Designing a minibinder against A7UA95

A phenylalanine stands at the heart of this site on the target, the protein with UniProt accession A7UA95. Near it lie a helical face of mixed polar and nonpolar character and a strand whose edge can pair with another sheet.

Target sequence: ASLSLLSISDLVPDLQFIFFWMSNAIEILYFIQQKSPAYMQTIELMDDKAGSKESLLSATISANEEAMTILEEVIMYTFQQCVYYITKTLYVVLPGLLDCNPFGTEPSSEQCRRAAGVCVCAVCVMPEAVRRVVSVFQTTSDLLQQYQVHSEIQSQMFAYLFFFTNVSLFNQLIDKGPARGWFQRSRVLQIQASVKILLDWAKGAGHNHLAQKFFAKFCSTVTILASPPQQLSQMSWKALCAEHPSLKPVQLHRILTQYQLMAELGPLPIWQPSSEDEAYIYRTVDLLESFENH

Starting design, an 80-residue minibinder: SMTYYVIIRTDNPEDLERIAERLRELAREMGLRVEEVIREGDTLLVIIKGTPEQVERFRREVEEWLKSQGIDARVIVLEV

All structures here are computed, and each change in binding is a model's assessment, not a measurement.

The phenylalanine is Phe103, and like every target residue discussed, it is numbered above 100. At the start, binder residues Ile7, Leu45 and Leu78 rest against it, while Tyr5, Leu45 and Ile47 cover the target's helical Leu189. The binder's fourth strand pairs with the target backbone at Gly117, Cys119 and Cys121. Each step mutates the working design, the best found so far.

Step 1 introduces Arg9Leu, Thr43Tyr and Ile76Val. If these go ahead, the working design is predicted to remain the better binder. Leucine cannot supply the side-chain hydrogen bond that Arg9 gives to the backbone of target Gly104. The variant cannot be placed reliably on the target, however, so the cause stays uncertain. The mutations are dropped.

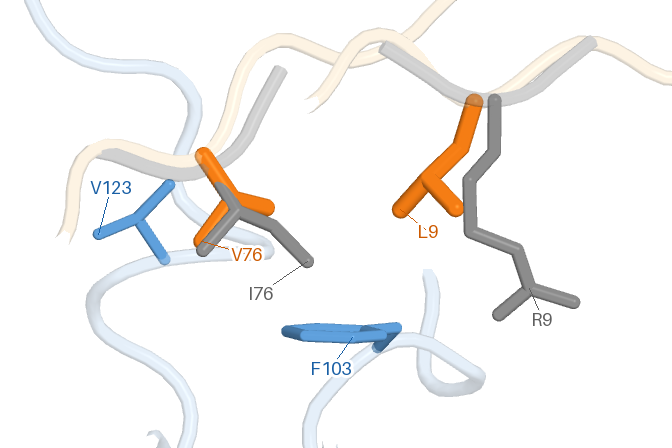
Ile76Val and Arg9Leu near target Phe103 and Val123, with the old binder laid onto the new pose, old side chains gray, new ones orange and target residues blue. In every panel, a dashed line is a polar contact in that particular model; the text counts only contacts that most of the models share.

Step 2 pairs Leu45Phe with Ile76Val. On this prediction, they would make binding far stronger. Leu45, on the third strand, touches target Phe103 and Leu189, and the phenylalanine extends that coverage to Ser186 and Gln190. Position 76 only grazes the target with either side chain. Better filling by the ring is the likelier explanation, although the mutations are not separated. Both enter the working design.

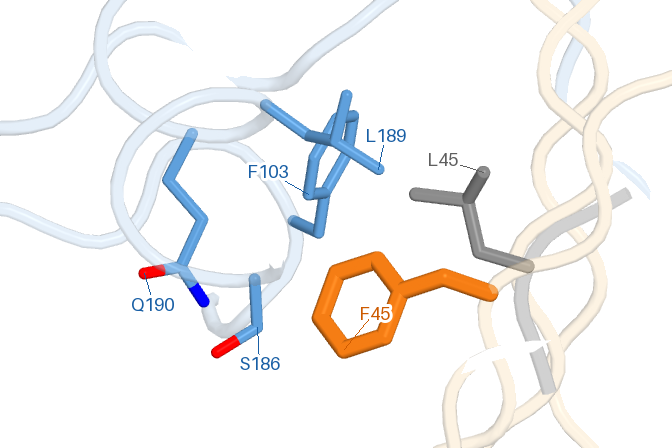
Leu45Phe among target Phe103, Ser186, Leu189 and Gln190.

Step 3 tries Phe45Tyr and Ile47Tyr. The computed outcome for engagement of the target is a loss. Tyr45 gains a hydrogen bond to target Gln190, but its strand neighbour at 47 leaves Leu189 for Pro228. The binder shifts, losing the hydrogen bond from Tyr5 to target Gln192 and the salt bridge from Arg74 to target Glu106. The added bulk may not fit the original seating, and the pair is set aside.

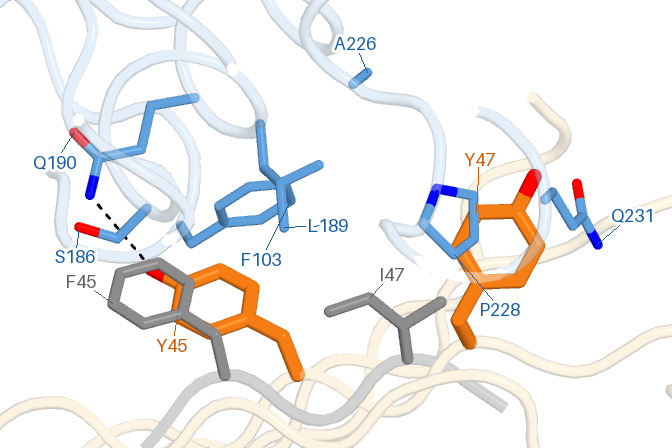
Phe45Tyr and Ile47Tyr with target Phe103, Leu189, Gln190 and Pro228.

Step 4 combines Phe45Leu, Ile47Tyr and Lys49Glu, all on the third strand. If they are made, the working design is expected to stay far ahead as a binder. Leu45 loses the ring's contacts with target Phe103 and Gln190, Tyr47 trades Leu189 for Pro228 and Gln231, and Glu49 finds no lasting partner. In the shifted pose, Glu36 also loses its salt bridge to target Arg185. Nothing is kept.

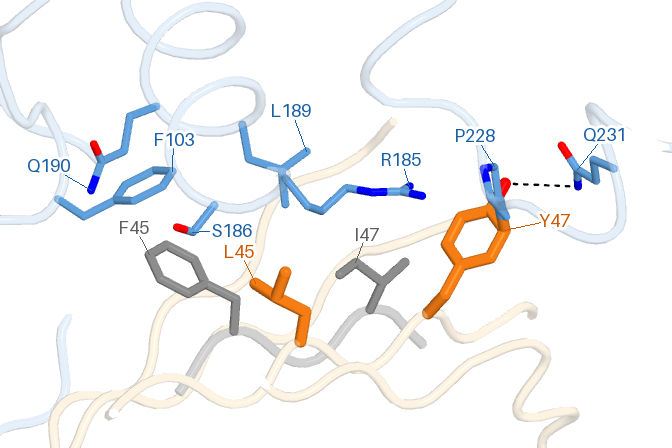
Phe45Leu and Ile47Tyr with target Phe103, Arg185, Leu189, Pro228 and Gln231.

Step 5 makes Ile38Tyr and Phe45Leu. By the model's account, binding would be much weaker. Beforehand, Ile38 on the second strand lies against target Arg185, and Phe45 spans Phe103 and the helical face. No dependable pose emerges afterwards, so disturbed packing is only a guess. The working design stands.

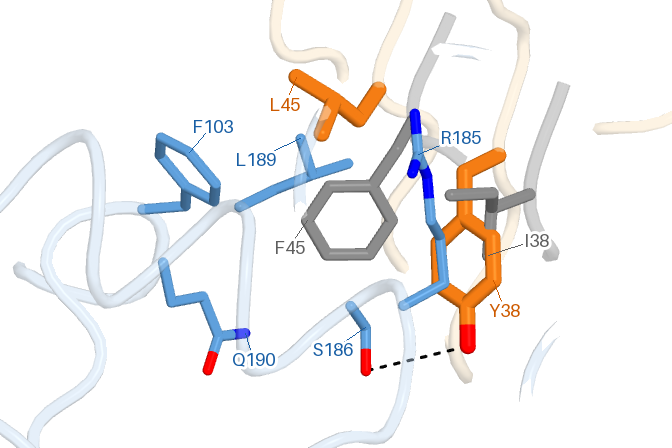
Phe45Leu and Ile38Tyr beside target Phe103, Arg185 and Leu189.

Step 6 tests Phe45Tyr alone. The predicted outcome for target engagement is an improvement. The ring still lies against target Phe103, Ser186 and Leu189, and its new hydroxyl forms a hydrogen bond with Gln190. Tyrosine appears to suit a nonpolar patch with an amide at its rim. The mutation is carried forward, and it points to Ile47Tyr as the liability in step 3.

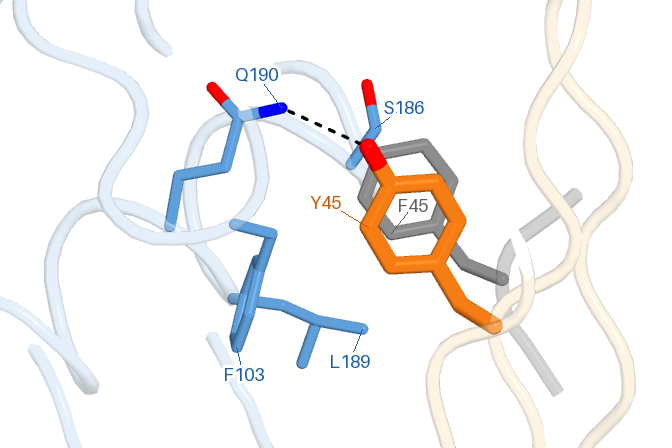
Phe45Tyr among target Phe103, Ser186, Leu189 and Gln190.

Step 7 brings Glu40Gln, Thr43Tyr and Tyr45Leu. If these go ahead, the working design will be much the better binder in the model. Gln40 still touches target Ser186 but lacks the glutamate's hydrogen bond. Leu45 gives up the bond to target Gln190, which Tyr43 takes over as the pose shifts. Reaching that partner from another position evidently does not rescue this combination, and it is discarded.

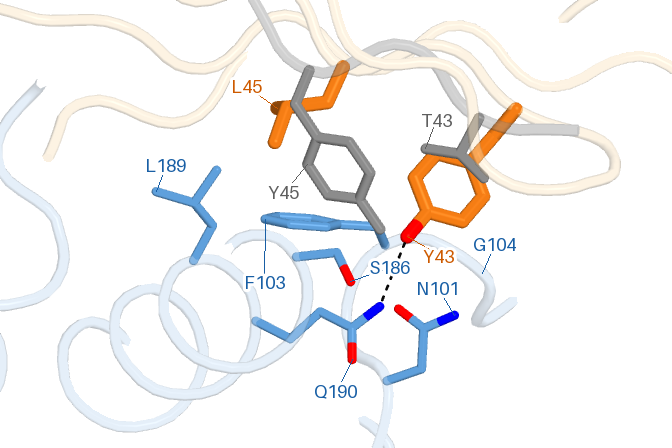
Tyr45Leu and Thr43Tyr with target Phe103, Ser186, Leu189 and Gln190.

Step 8 joins Ile7Phe, Tyr45Leu and Ile47Tyr. On this prediction, they would weaken binding greatly. The original side chains together cover target Phe103 and Leu189, so the middle of the interface is reshaped all at once. The model settles on no trustworthy arrangement, which leaves the new contacts unknown. None of the mutations is retained.

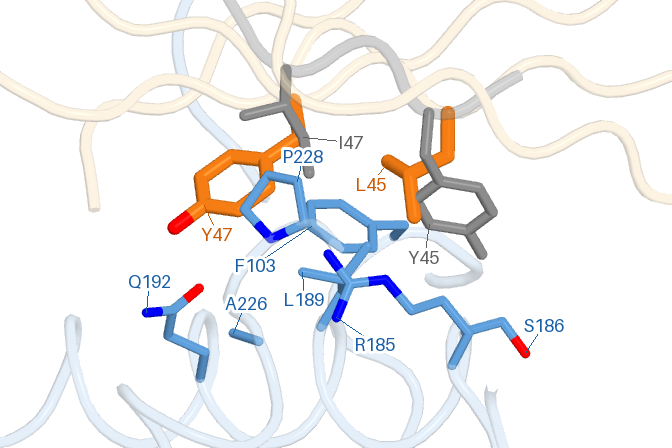
Tyr45Leu and Ile47Tyr near target Phe103, Leu189, Gln192 and Pro228.

Step 9 applies Ile7Phe, Leu66Trp, Asp72Leu and Leu78Tyr. The expected result is poorer engagement of the target. Phe7 reaches beyond target Phe103 to Pro102, Leu189 and Gln190, but the binder moves, and Tyr78 loses Phe103 and Lys196 while gaining Pro102 and Ile197. Trp66 and Leu72 lose even their predecessors' faint contacts around target Val118. Larger side chains seem to displace the interface here, and the set is rejected.

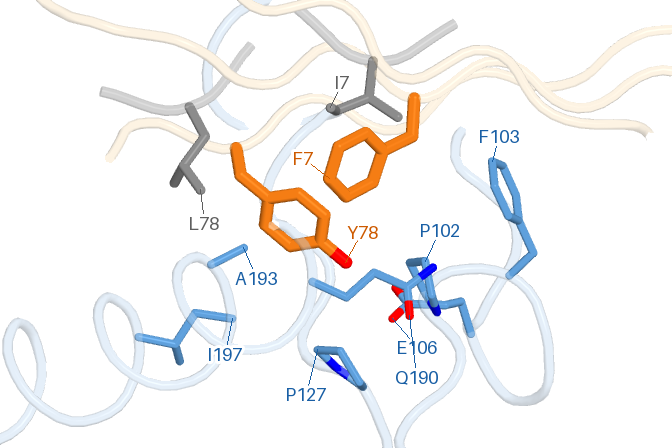
Leu78Tyr and Ile7Phe with target Pro102, Phe103, Gln190, Ala193 and Ile197.

Step 10 tests Thr43Tyr alone. If it goes ahead, the working design is predicted to be roughly matched as a binder. Thr43 has no consistent partner, whereas the tyrosine leans on target Phe103 and hydrogen bonds to Asn101. Meanwhile Leu78 loses its hold on target Phe103 and Ala193, so gains and losses may cancel. Threonine stays.

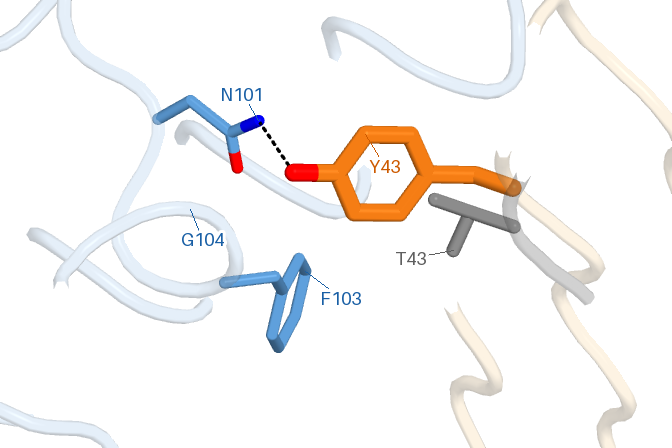
Thr43Tyr beside target Asn101, Phe103 and Gly104.

Step 11 combines Ile7Val, Glu40Thr, Thr43Tyr, Lys49Thr and Leu78Phe. As modelled, they would make binding stronger. Phe78, on the fourth strand, keeps the leucine's contacts with target Phe103, Ala193 and Lys196 and adds Cys124 and Ile197. The smaller Val7 still meets Phe103, Tyr43 again bonds to Asn101, and both threonines merely brush the target. Trimming one side chain may make room for larger ones around Phe103, though no single mutation can be credited. All five join the working design.

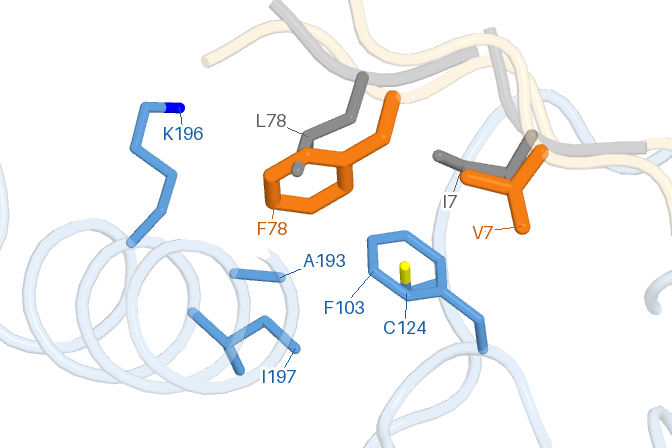
Leu78Phe and Ile7Val with target Phe103, Cys124, Ala193, Lys196 and Ile197.

Step 12 introduces Thr40Glu, Arg59Glu and Lys67Glu. The computed outcome for engagement is essentially no change. Glu40 recovers its hydrogen bond to target Ser186. On the binder's second helix, Glu59 removes a positive charge near target Arg113, and Glu67 forms a salt bridge with that arginine. Yet Ala73 loses its backbone bonds to target Gly117 and Cys119, and although other bonds form nearby, the altered pairing may offset the better charge match. The set is not adopted.

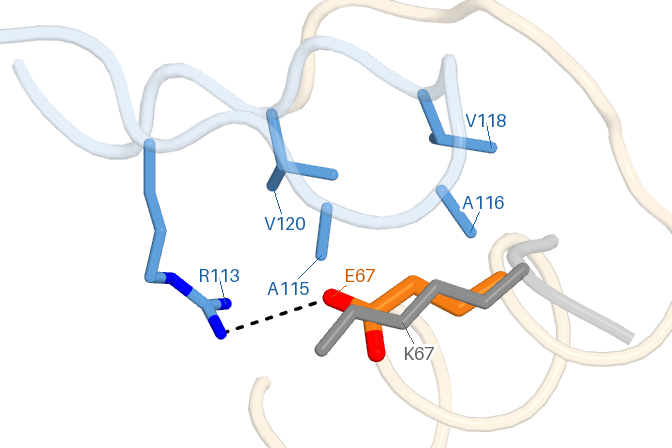
Lys67Glu near target Arg113, Ala115, Ala116 and Val118.

Step 13 makes Val7Leu and Asp72Asn. If they go ahead, the working design is expected to remain by far the better binder. Leu7 touches target Phe103 as valine does, while Asn72, in a loop, only skims target Ala116 and Gly117, where the aspartate sits against the glycine. Elsewhere, Glu36 comes away from target Pro228 and Pro229. These modest changes do not readily explain so large a loss. Neither mutation is kept.

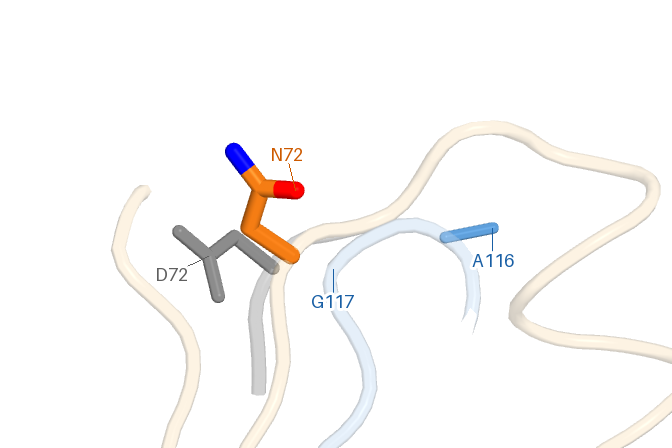
Asp72Asn beside target Ala116 and Gly117.

Step 14 tries Tyr5Val, Tyr45Asp and Ala73Leu. On this prediction, binding would be far weaker. Both tyrosines cover target Leu189, and Ala73 pairs with the target backbone. Removing the rings and putting a charge by a nonpolar patch is plausibly costly, but there is no reliable pose to confirm it. The working design is unchanged.

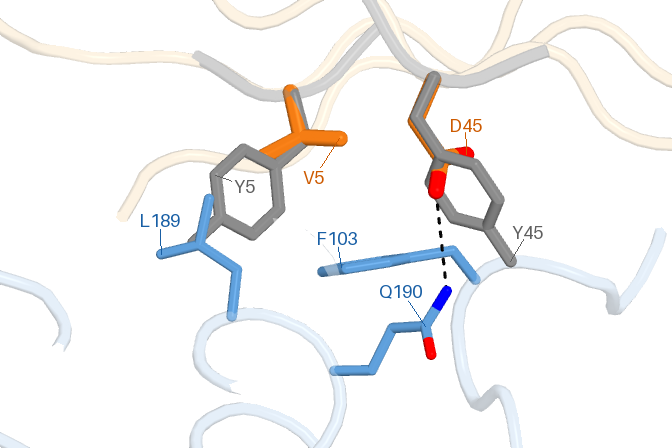
Tyr45Asp and Tyr5Val near target Phe103, Leu189 and Gln190, with the old binder laid onto the new pose.

The best design overall comes from step 11. It differs from the start by Ile7Val, Glu40Thr, Thr43Tyr, Leu45Tyr, Lys49Thr, Ile76Val and Leu78Phe, and is predicted to bind far better, with a confidently modelled interface.

Final sequence: SMTYYVVIRTDNPEDLERIAERLRELAREMGLRVEEVIRTGDYLYVIITGTPEQVERFRREVEEWLKSQGIDARVVVFEV

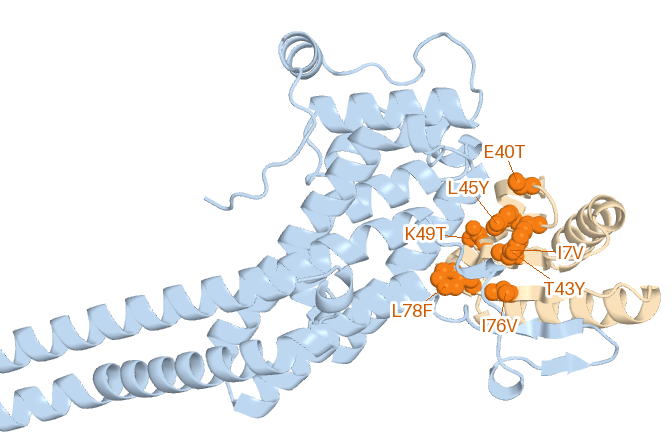
The whole final complex, with the target pale blue, the binder pale orange and side chains that differ from the start as orange spheres.

The predictions favor a binder sheet that covers target Phe103 and Leu189 while Ala73, Val75 and Val77 pair with the target backbone. The clearest preference is an aromatic ring at binder position 45, ideally a tyrosine reaching target Gln190. Phe78, Val7 and Tyr43 are favored as part of a group around Phe103, although Tyr43 alone is neutral. Tyr5 and the branched aliphatic Ile38 and Ile47 complete the cover over Leu189, and Glu36, Glu63 and Arg74 meet opposite charges on the target.

The predictions discourage leucine or aspartate at 45 and tyrosine at 47. Phenylalanine or leucine at 7 and replacements of Asp72 also appear only in losing variants, though always alongside other mutations. Extra charge matching near target Arg113 brings no net gain in the combination tried, and a new contact seems most useful when the existing packing and strand pairing survive it.